Fitting a nanobody to an acidic and nonpolar site on acylphosphatase

A protein surface that mixes nonpolar side chains with carboxylates poses a double problem. A binder must cover the nonpolar part closely enough to exclude water, yet avoid burying the charges without partners. The target here, an acylphosphatase from Oligoflexus, offers such a surface to a nanobody. All structures and outcomes below come from a predictive model rather than from measurement, and real binding may differ.

The target sequence is: MGKVAKRYYFKGRVQGVGFRYHTHSIAAAFPVQGFVQNLPDGRVEMHAEGEEEVLAALVEAIQDRFTGYIHSYEVQDVTALQLKGFEIRR

The starting nanobody is: QVQLQESGGGLVQPGGSLRLSCAASGTSLNYGTVGWYRQAPGKERELVASIIGKSLKRYAESVEGRFTISRDNVKNTLYLQMNSLKPEDTAMYYCRDKLSDSWGQGTQVTVSS

Here is the predicted structure of the unmutated complex.
């Protein structure tokens, strides 16, 4: 099963609400690698690497945890960075 | 404190069935990745089946179609239904919770005529 890399850009009330902290905690319990960080424009960026169905399950879990806070998100296919673990970036 | 307690192992004939249970306390099996691993004598521990997130299920190729993983969120219990058992399924079976980084003590499954 192939590993893919995707970059997600979450929009809404996603900064100042613990989004990065809880996203990190959720992702740590999934077989994925990546990072999450705030962007200056108010969005939160998540880079995630893993099997495509696993990444979909991860995003579902994040949306469930933050019901009502995420207004929308964009996703891009990107080149894998071969990261180890899942971290919070500044 | 986190505890995972497996049960349901035993001796069974080829073609038989067993249902393993893993009762958890001190952690929730409702999120993250939970699953069953097995280790036969002289072999490395291998993944048998897992639930990733809410409902994504994965099976080792050698057990697909014969084993079914499930979870009872109210009882905080993970199950493995094992059908059409073969001698090669003989192993110690372990419950794993990735969220708490915990393992159970194991339950022995022996398939022999």
């Amino acid at each position: 099963m192939g590993k893919v890399a995707k970059r997600y850009y979450f929009k809404g009330r996603v900064q100042g609400v613990g989004f990065r902290y809880h996203t990190h905690s959720i992702a740590a319990a999934f077989p994925v690698q990546g990072f999450v960080q705030n962007l200056p424009d108010g969005r939160v960026e998540m880079h995630a690497e893993g099997e495509e169905e696993v990444l979909a399950a991860l995003v579902e879990a994040i949306q469930d945890r933050f019901t009502g806070y995420i207004h929308s998100y964009e996703v891009q296919d990107v080149t894998a960075l071969q990261l180890k673990g899942f971290e919070i970036r500044r | 404190q986190v505890q995972l307690q497996e049960s349901g192992g035993g001796l069974v004939q080829p073609g038989g069935s067993l249902r393993l249970s893993c009762a958890a306390s001190g952690t929730s099996l409702n999120y993250g990745t939970v699953g069953w691993y097995r280790q036969a004598p002289g072999k490395e521990r291998e993944l048998v089946a897992s639930i990733i997130g809410k409902s994504l299920k994965r099976y080792a190729e050698s057990v697909e179609g014969r084993f079914t993983i499930s979870r009872d969120n109210v009882k905080n219990t993970l199950y493995l239904q094992m059908n059409s058992l073969k001698p090669e399924d003989t192993a110690m079976y372990y419950c794993r919770d990735k969220l708490s980084d915990s393992w159970g003590q194991g339950t022995q499954v022996t398939v022999s005529s």

Residues are numbered sequentially along each chain, not by an antibody scheme. The site includes target A29, at the end of a helix, the loop residues F30, P31 and E51, and a helix bearing E53, V54, E60 and D64. Each round modifies the best design so far, and every replacement is in the nanobody.

The first round makes I52->M + R58->Y in CDR2. I52 rests against target F30, P31 and V54, while R58 forms salt bridges with target E51 and E53. The variant is expected to be a weaker binder and is set aside. The model cannot place it reliably. Lost charge pairing or altered packing could be responsible.

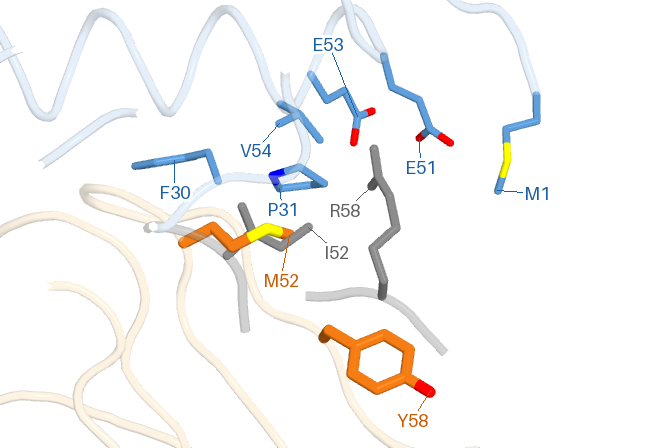
I52->M + R58->Y near target F30, P31, E51, E53 and V54, with old side chains in gray, new ones in orange and target residues in blue. Dashes in these pictures mark polar contacts in a single prediction; the discussion ignores those that don't recur across predictions.

Next comes K54->S, at a CDR2 lysine that pairs with target D64. The predicted effect is negative, and no dependable binding geometry emerges. Serine is short and uncharged, so the loss of the salt bridge is the likely cause.

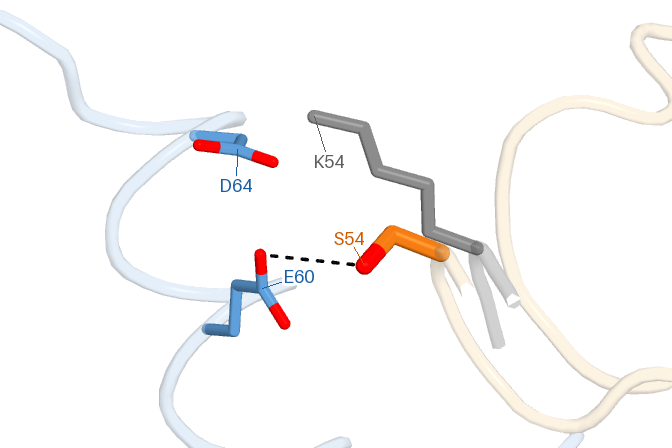
K54->S beside target E60 and D64.

The round I52->Q + R58->Y returns to the isoleucine on the target's nonpolar patch and the arginine at its glutamate pair. By the model, this variant is less likely to bind. Its placement is uncertain. A polar amide probably suits the patch poorly, but the accompanying loss of arginine prevents a separate verdict.

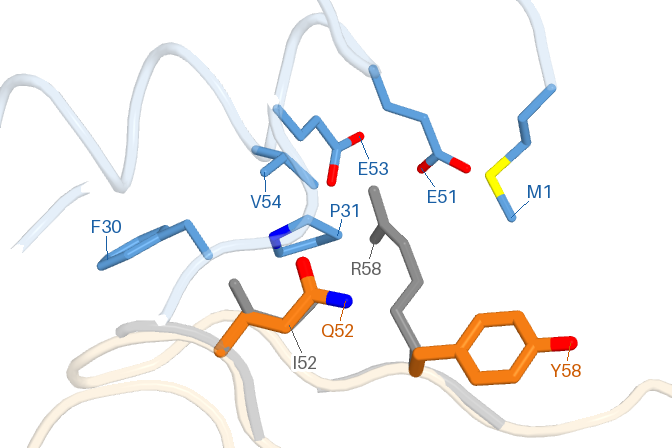
I52->Q + R58->Y, laid onto the earlier design's pose, near target F30, P31, E51, E53 and V54.

R58->F changes only the partner of target E51 and E53. A weaker binder is predicted, again with no settled position on the target. An aromatic ring cannot balance these carboxylates, which suggests that losing the charge could also account for the results with tyrosine.

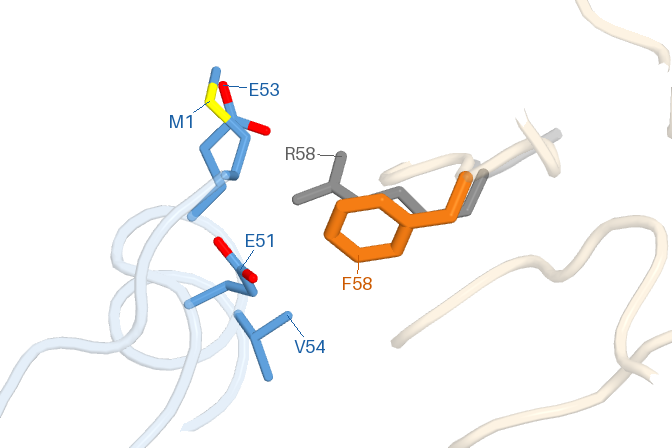
R58->F facing target E51, E53 and V54.

G32->S + G53->V replaces glycines in CDR1 and CDR2. G32 grazes target A29 and F30, and G53 lies just within reach of the same F30. The predicted effect is negative, and the model finds no convincing complex. Added side chains may crowd the interface or restrict the loop backbones.

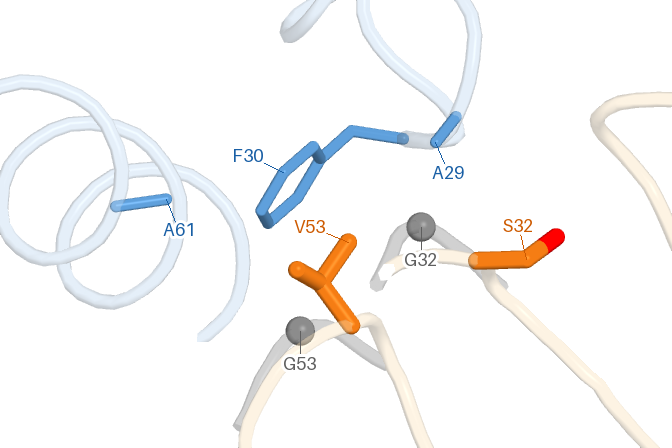
G32->S + G53->V near target A29, F30 and A61.

T33->M alters a CDR1 residue that bonds to the backbone of target A29 through both its own backbone and its side chain. The variant is expected to be a stronger binder and becomes the best design so far. M33 keeps the hydrogen bond between backbones and now lies against target P31. Covering the proline ring apparently repays the loss of the threonine hydroxyl.

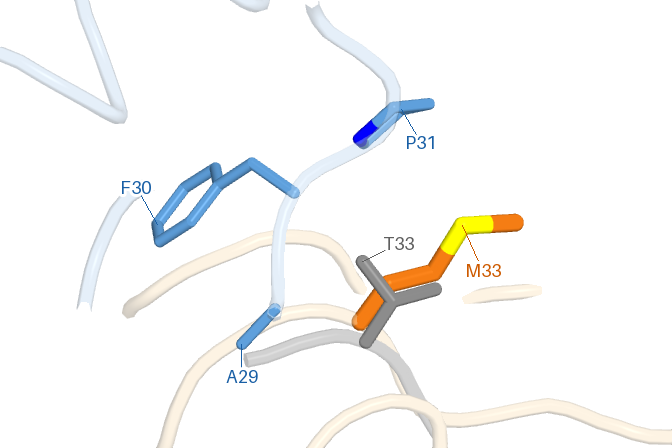
T33->M beside target A29, F30 and P31.

M33->I then exchanges the side chain that covers target P31 for another nonpolar one. The variant is far less likely to bind, by the model, so methionine stays. No reliable arrangement is found. Isoleucine is shorter and branches near the backbone, but the starting threonine is branched too; perhaps the extra bulk and missing hydroxyl together make the poor fit.

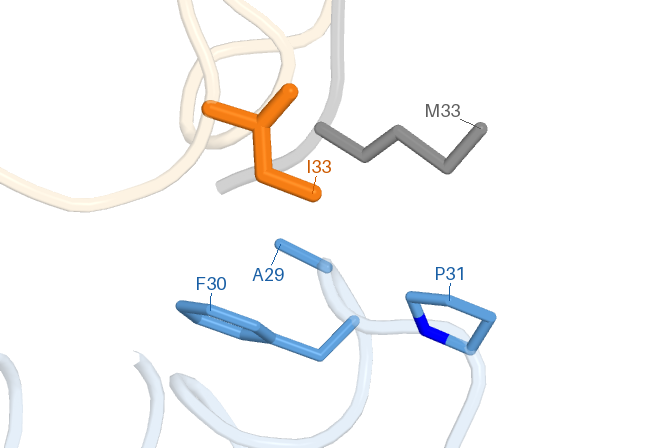
M33->I beside target A29, F30 and P31.

In S28->T + L99->R, the CDR1 serine has no lasting contact with the target, while the CDR3 leucine leans on target A29. The predicted effect is positive, and both replacements are carried forward. T28 still has no consistent partner, R99 keeps the contact with A29, and nanobody Y31 now meets that alanine too. The loops may have settled differently, but the contacts do not show which replacement helps.

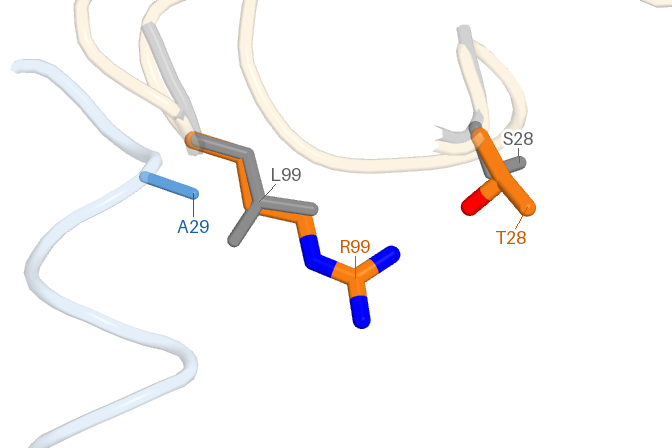
S28->T + L99->R, with target A29 shown.

Y31->I + S55->R follows. At this stage the CDR1 tyrosine sits against target I26 and A29, and the CDR2 serine makes no persistent contact. The model expects a stronger binder, which becomes the best design so far. I31 only brushes target A29, whereas R55 gains a salt bridge with target E60. The new charge pair is a plausible explanation, although neither replacement is tested alone.

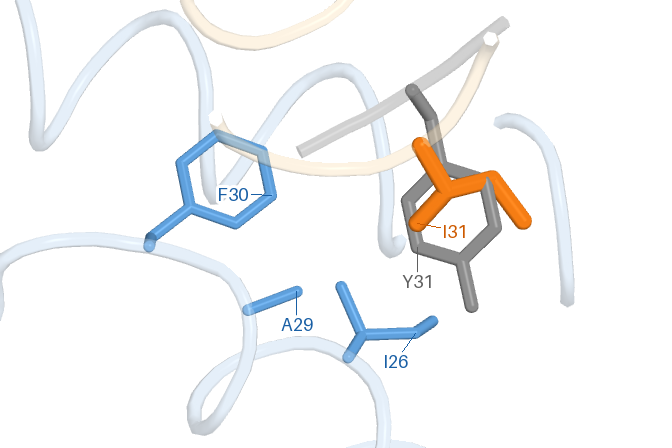
Y31->I near target I26, A29 and F30.

R58->K + K98->E changes the arginine paired with target E51 and E53 and a CDR3 lysine that rests on target A29 and F30. The predicted effect is strongly negative. K58 retains the salt bridges, while E98 touches A29 but no longer F30. Reduced packing and an added negative charge near an acidic site may be costly, though lysine may also be an imperfect substitute for arginine.

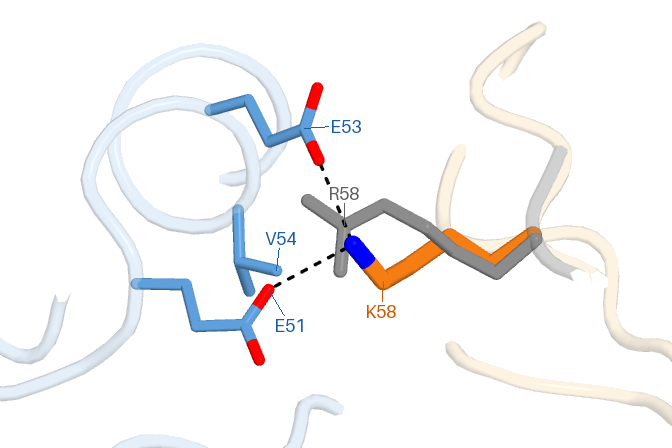
R58->K facing target E51, E53 and V54.

G32->E + G53->L revisits the glycines that skim target A29 and F30. A much weaker binder is expected. The model gives no trustworthy placement, consistent with a shortage of room at one or both positions.

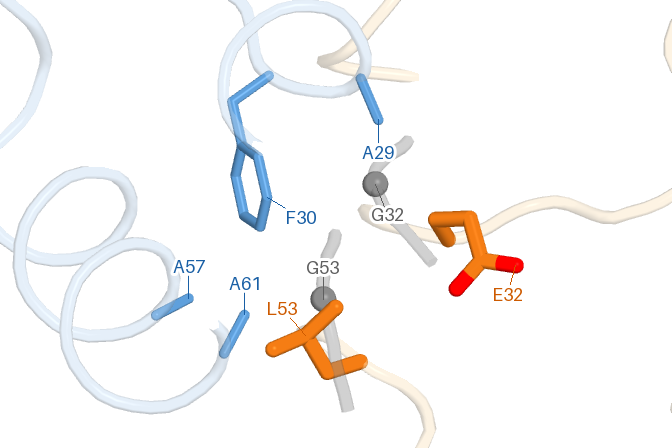
G32->E + G53->L near target A29, F30, A57 and A61.

M33->I + R55->N replaces the methionine on target P31 and the arginine paired with target E60. By the model, binding becomes far less likely, and the complex is poorly defined. M33->I already has a large effect alone, so little can be concluded about asparagine.

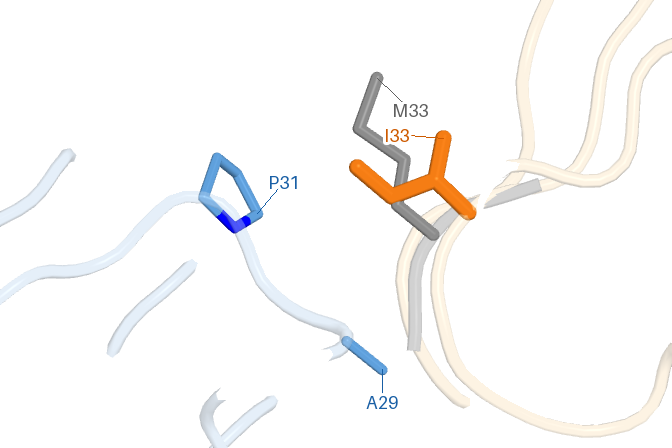
M33->I beside target A29 and P31.

In CDR3, K98->G + R99->L changes the lysine lying on target A29 and F30 and the arginine lying on A29. The predicted effect is negative and large. G98 makes only glancing contact with target A28 and A29, although L99 packs against both. Since leucine is present in earlier designs, the missing lysine side chain is the more likely cause, but it is not isolated.

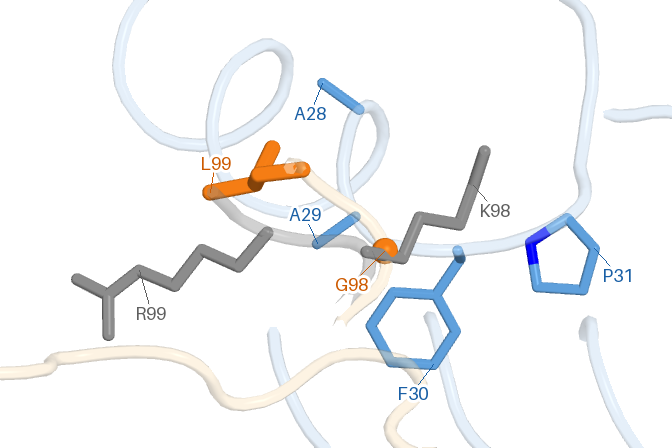
K98->G + R99->L near target A28, A29, F30 and P31.

R58->E reverses the charge that pairs with target E51 and E53. The variant is expected to be a weaker binder. E58 sits close to both glutamates, so repulsion probably takes the place of attraction. Like the aromatic replacements, this points to a preference for positive charge here.

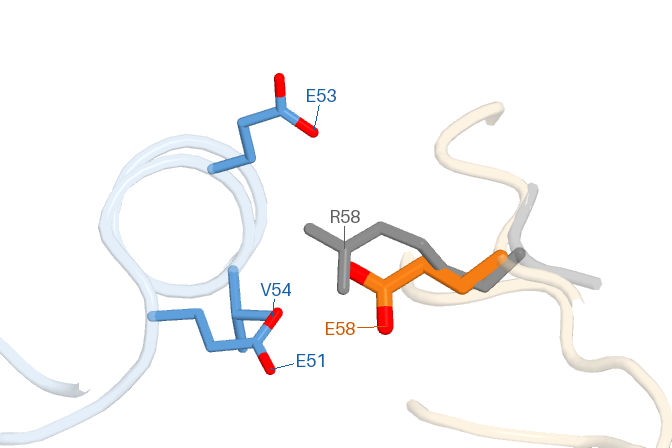
R58->E facing target E51, E53 and V54.

G53->K + K54->R alters the glycine beside target F30 and the lysine that now lies along target E60 while pairing with D64. The model makes this variant much less likely to bind and cannot position it with confidence. Arginine preserves the charge at position 54, so suspicion falls mainly on the loss of glycine.

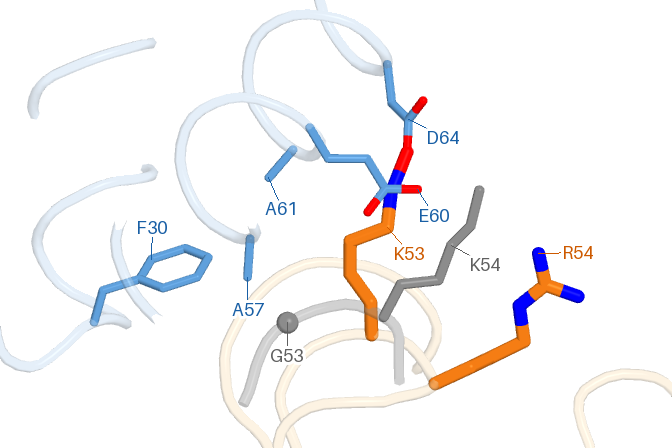
G53->K + K54->R near target F30, A57, E60, A61 and D64.

G53->R + R55->K replaces that same glycine and the arginine partner of target E60. A much weaker binder is predicted. R53 packs against target F30, A57 and A61 and pairs with E60 and D64, and nanobody K98 gains contact with target P31. However, K54 loses its hold on E60 and D64, and K55 has no stable partner. R53 seems to displace its neighbors, so an attractive set of new contacts can come at the expense of existing ones.

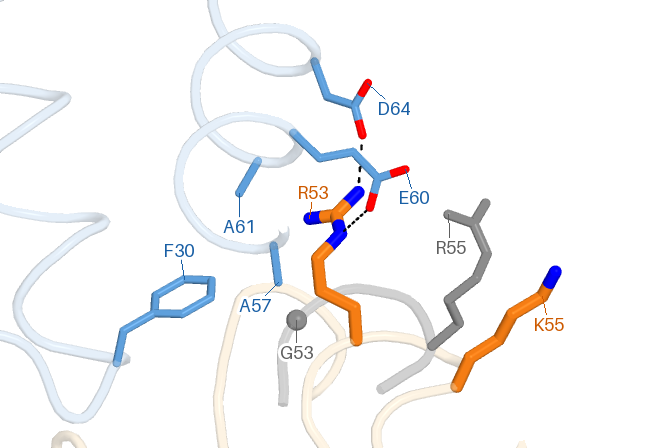
G53->R + R55->K near target F30, A57, E60, A61 and D64.

The best design overall carries S28->T + Y31->I + T33->M + S55->R + L99->R. It is predicted to be a much stronger binder than the starting nanobody, and its interface is modelled with confidence.

Its sequence is: QVQLQESGGGLVQPGGSLRLSCAASGTTLNIGMVGWYRQAPGKERELVASIIGKRLKRYAESVEGRFTISRDNVKNTLYLQMNSLKPEDTAMYYCRDKRSDSWGQGTQVTVSS

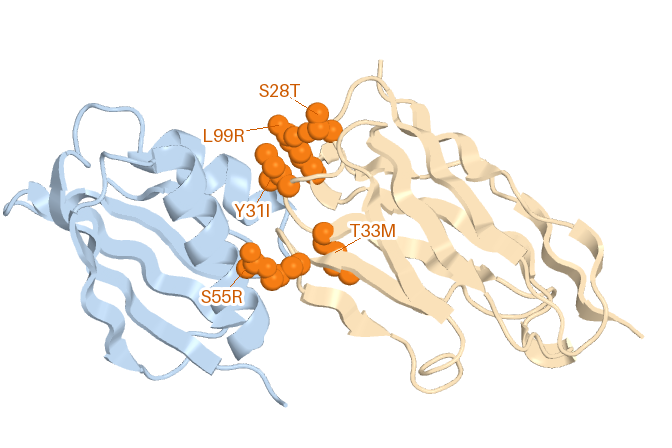
The whole final complex, with the target in pale blue, the nanobody in pale orange and side chains that differ from the start as orange spheres.

The predictions favor a binder that covers the target's nonpolar patch and meets the surrounding acids with positive charges. Methionine at nanobody position 33 reaches target P31 while its backbone bonds to A29. Nonpolar I52 covers target F30, P31 and V54, and L56 lies on target E53 and V54. The long side chains of K98 and R99 rest on target A29, with K98 also reaching F30. For the acids, the favored arrangement pairs nanobody R58 with E51 and E53, K54 with D64, and R55 with E60.

The model disfavors isoleucine at nanobody position 33, serine at 54, and aromatic or acidic residues at 58. It also argues for keeping G32, G53 and K98, with the caution that these are only ever replaced in combination with another change.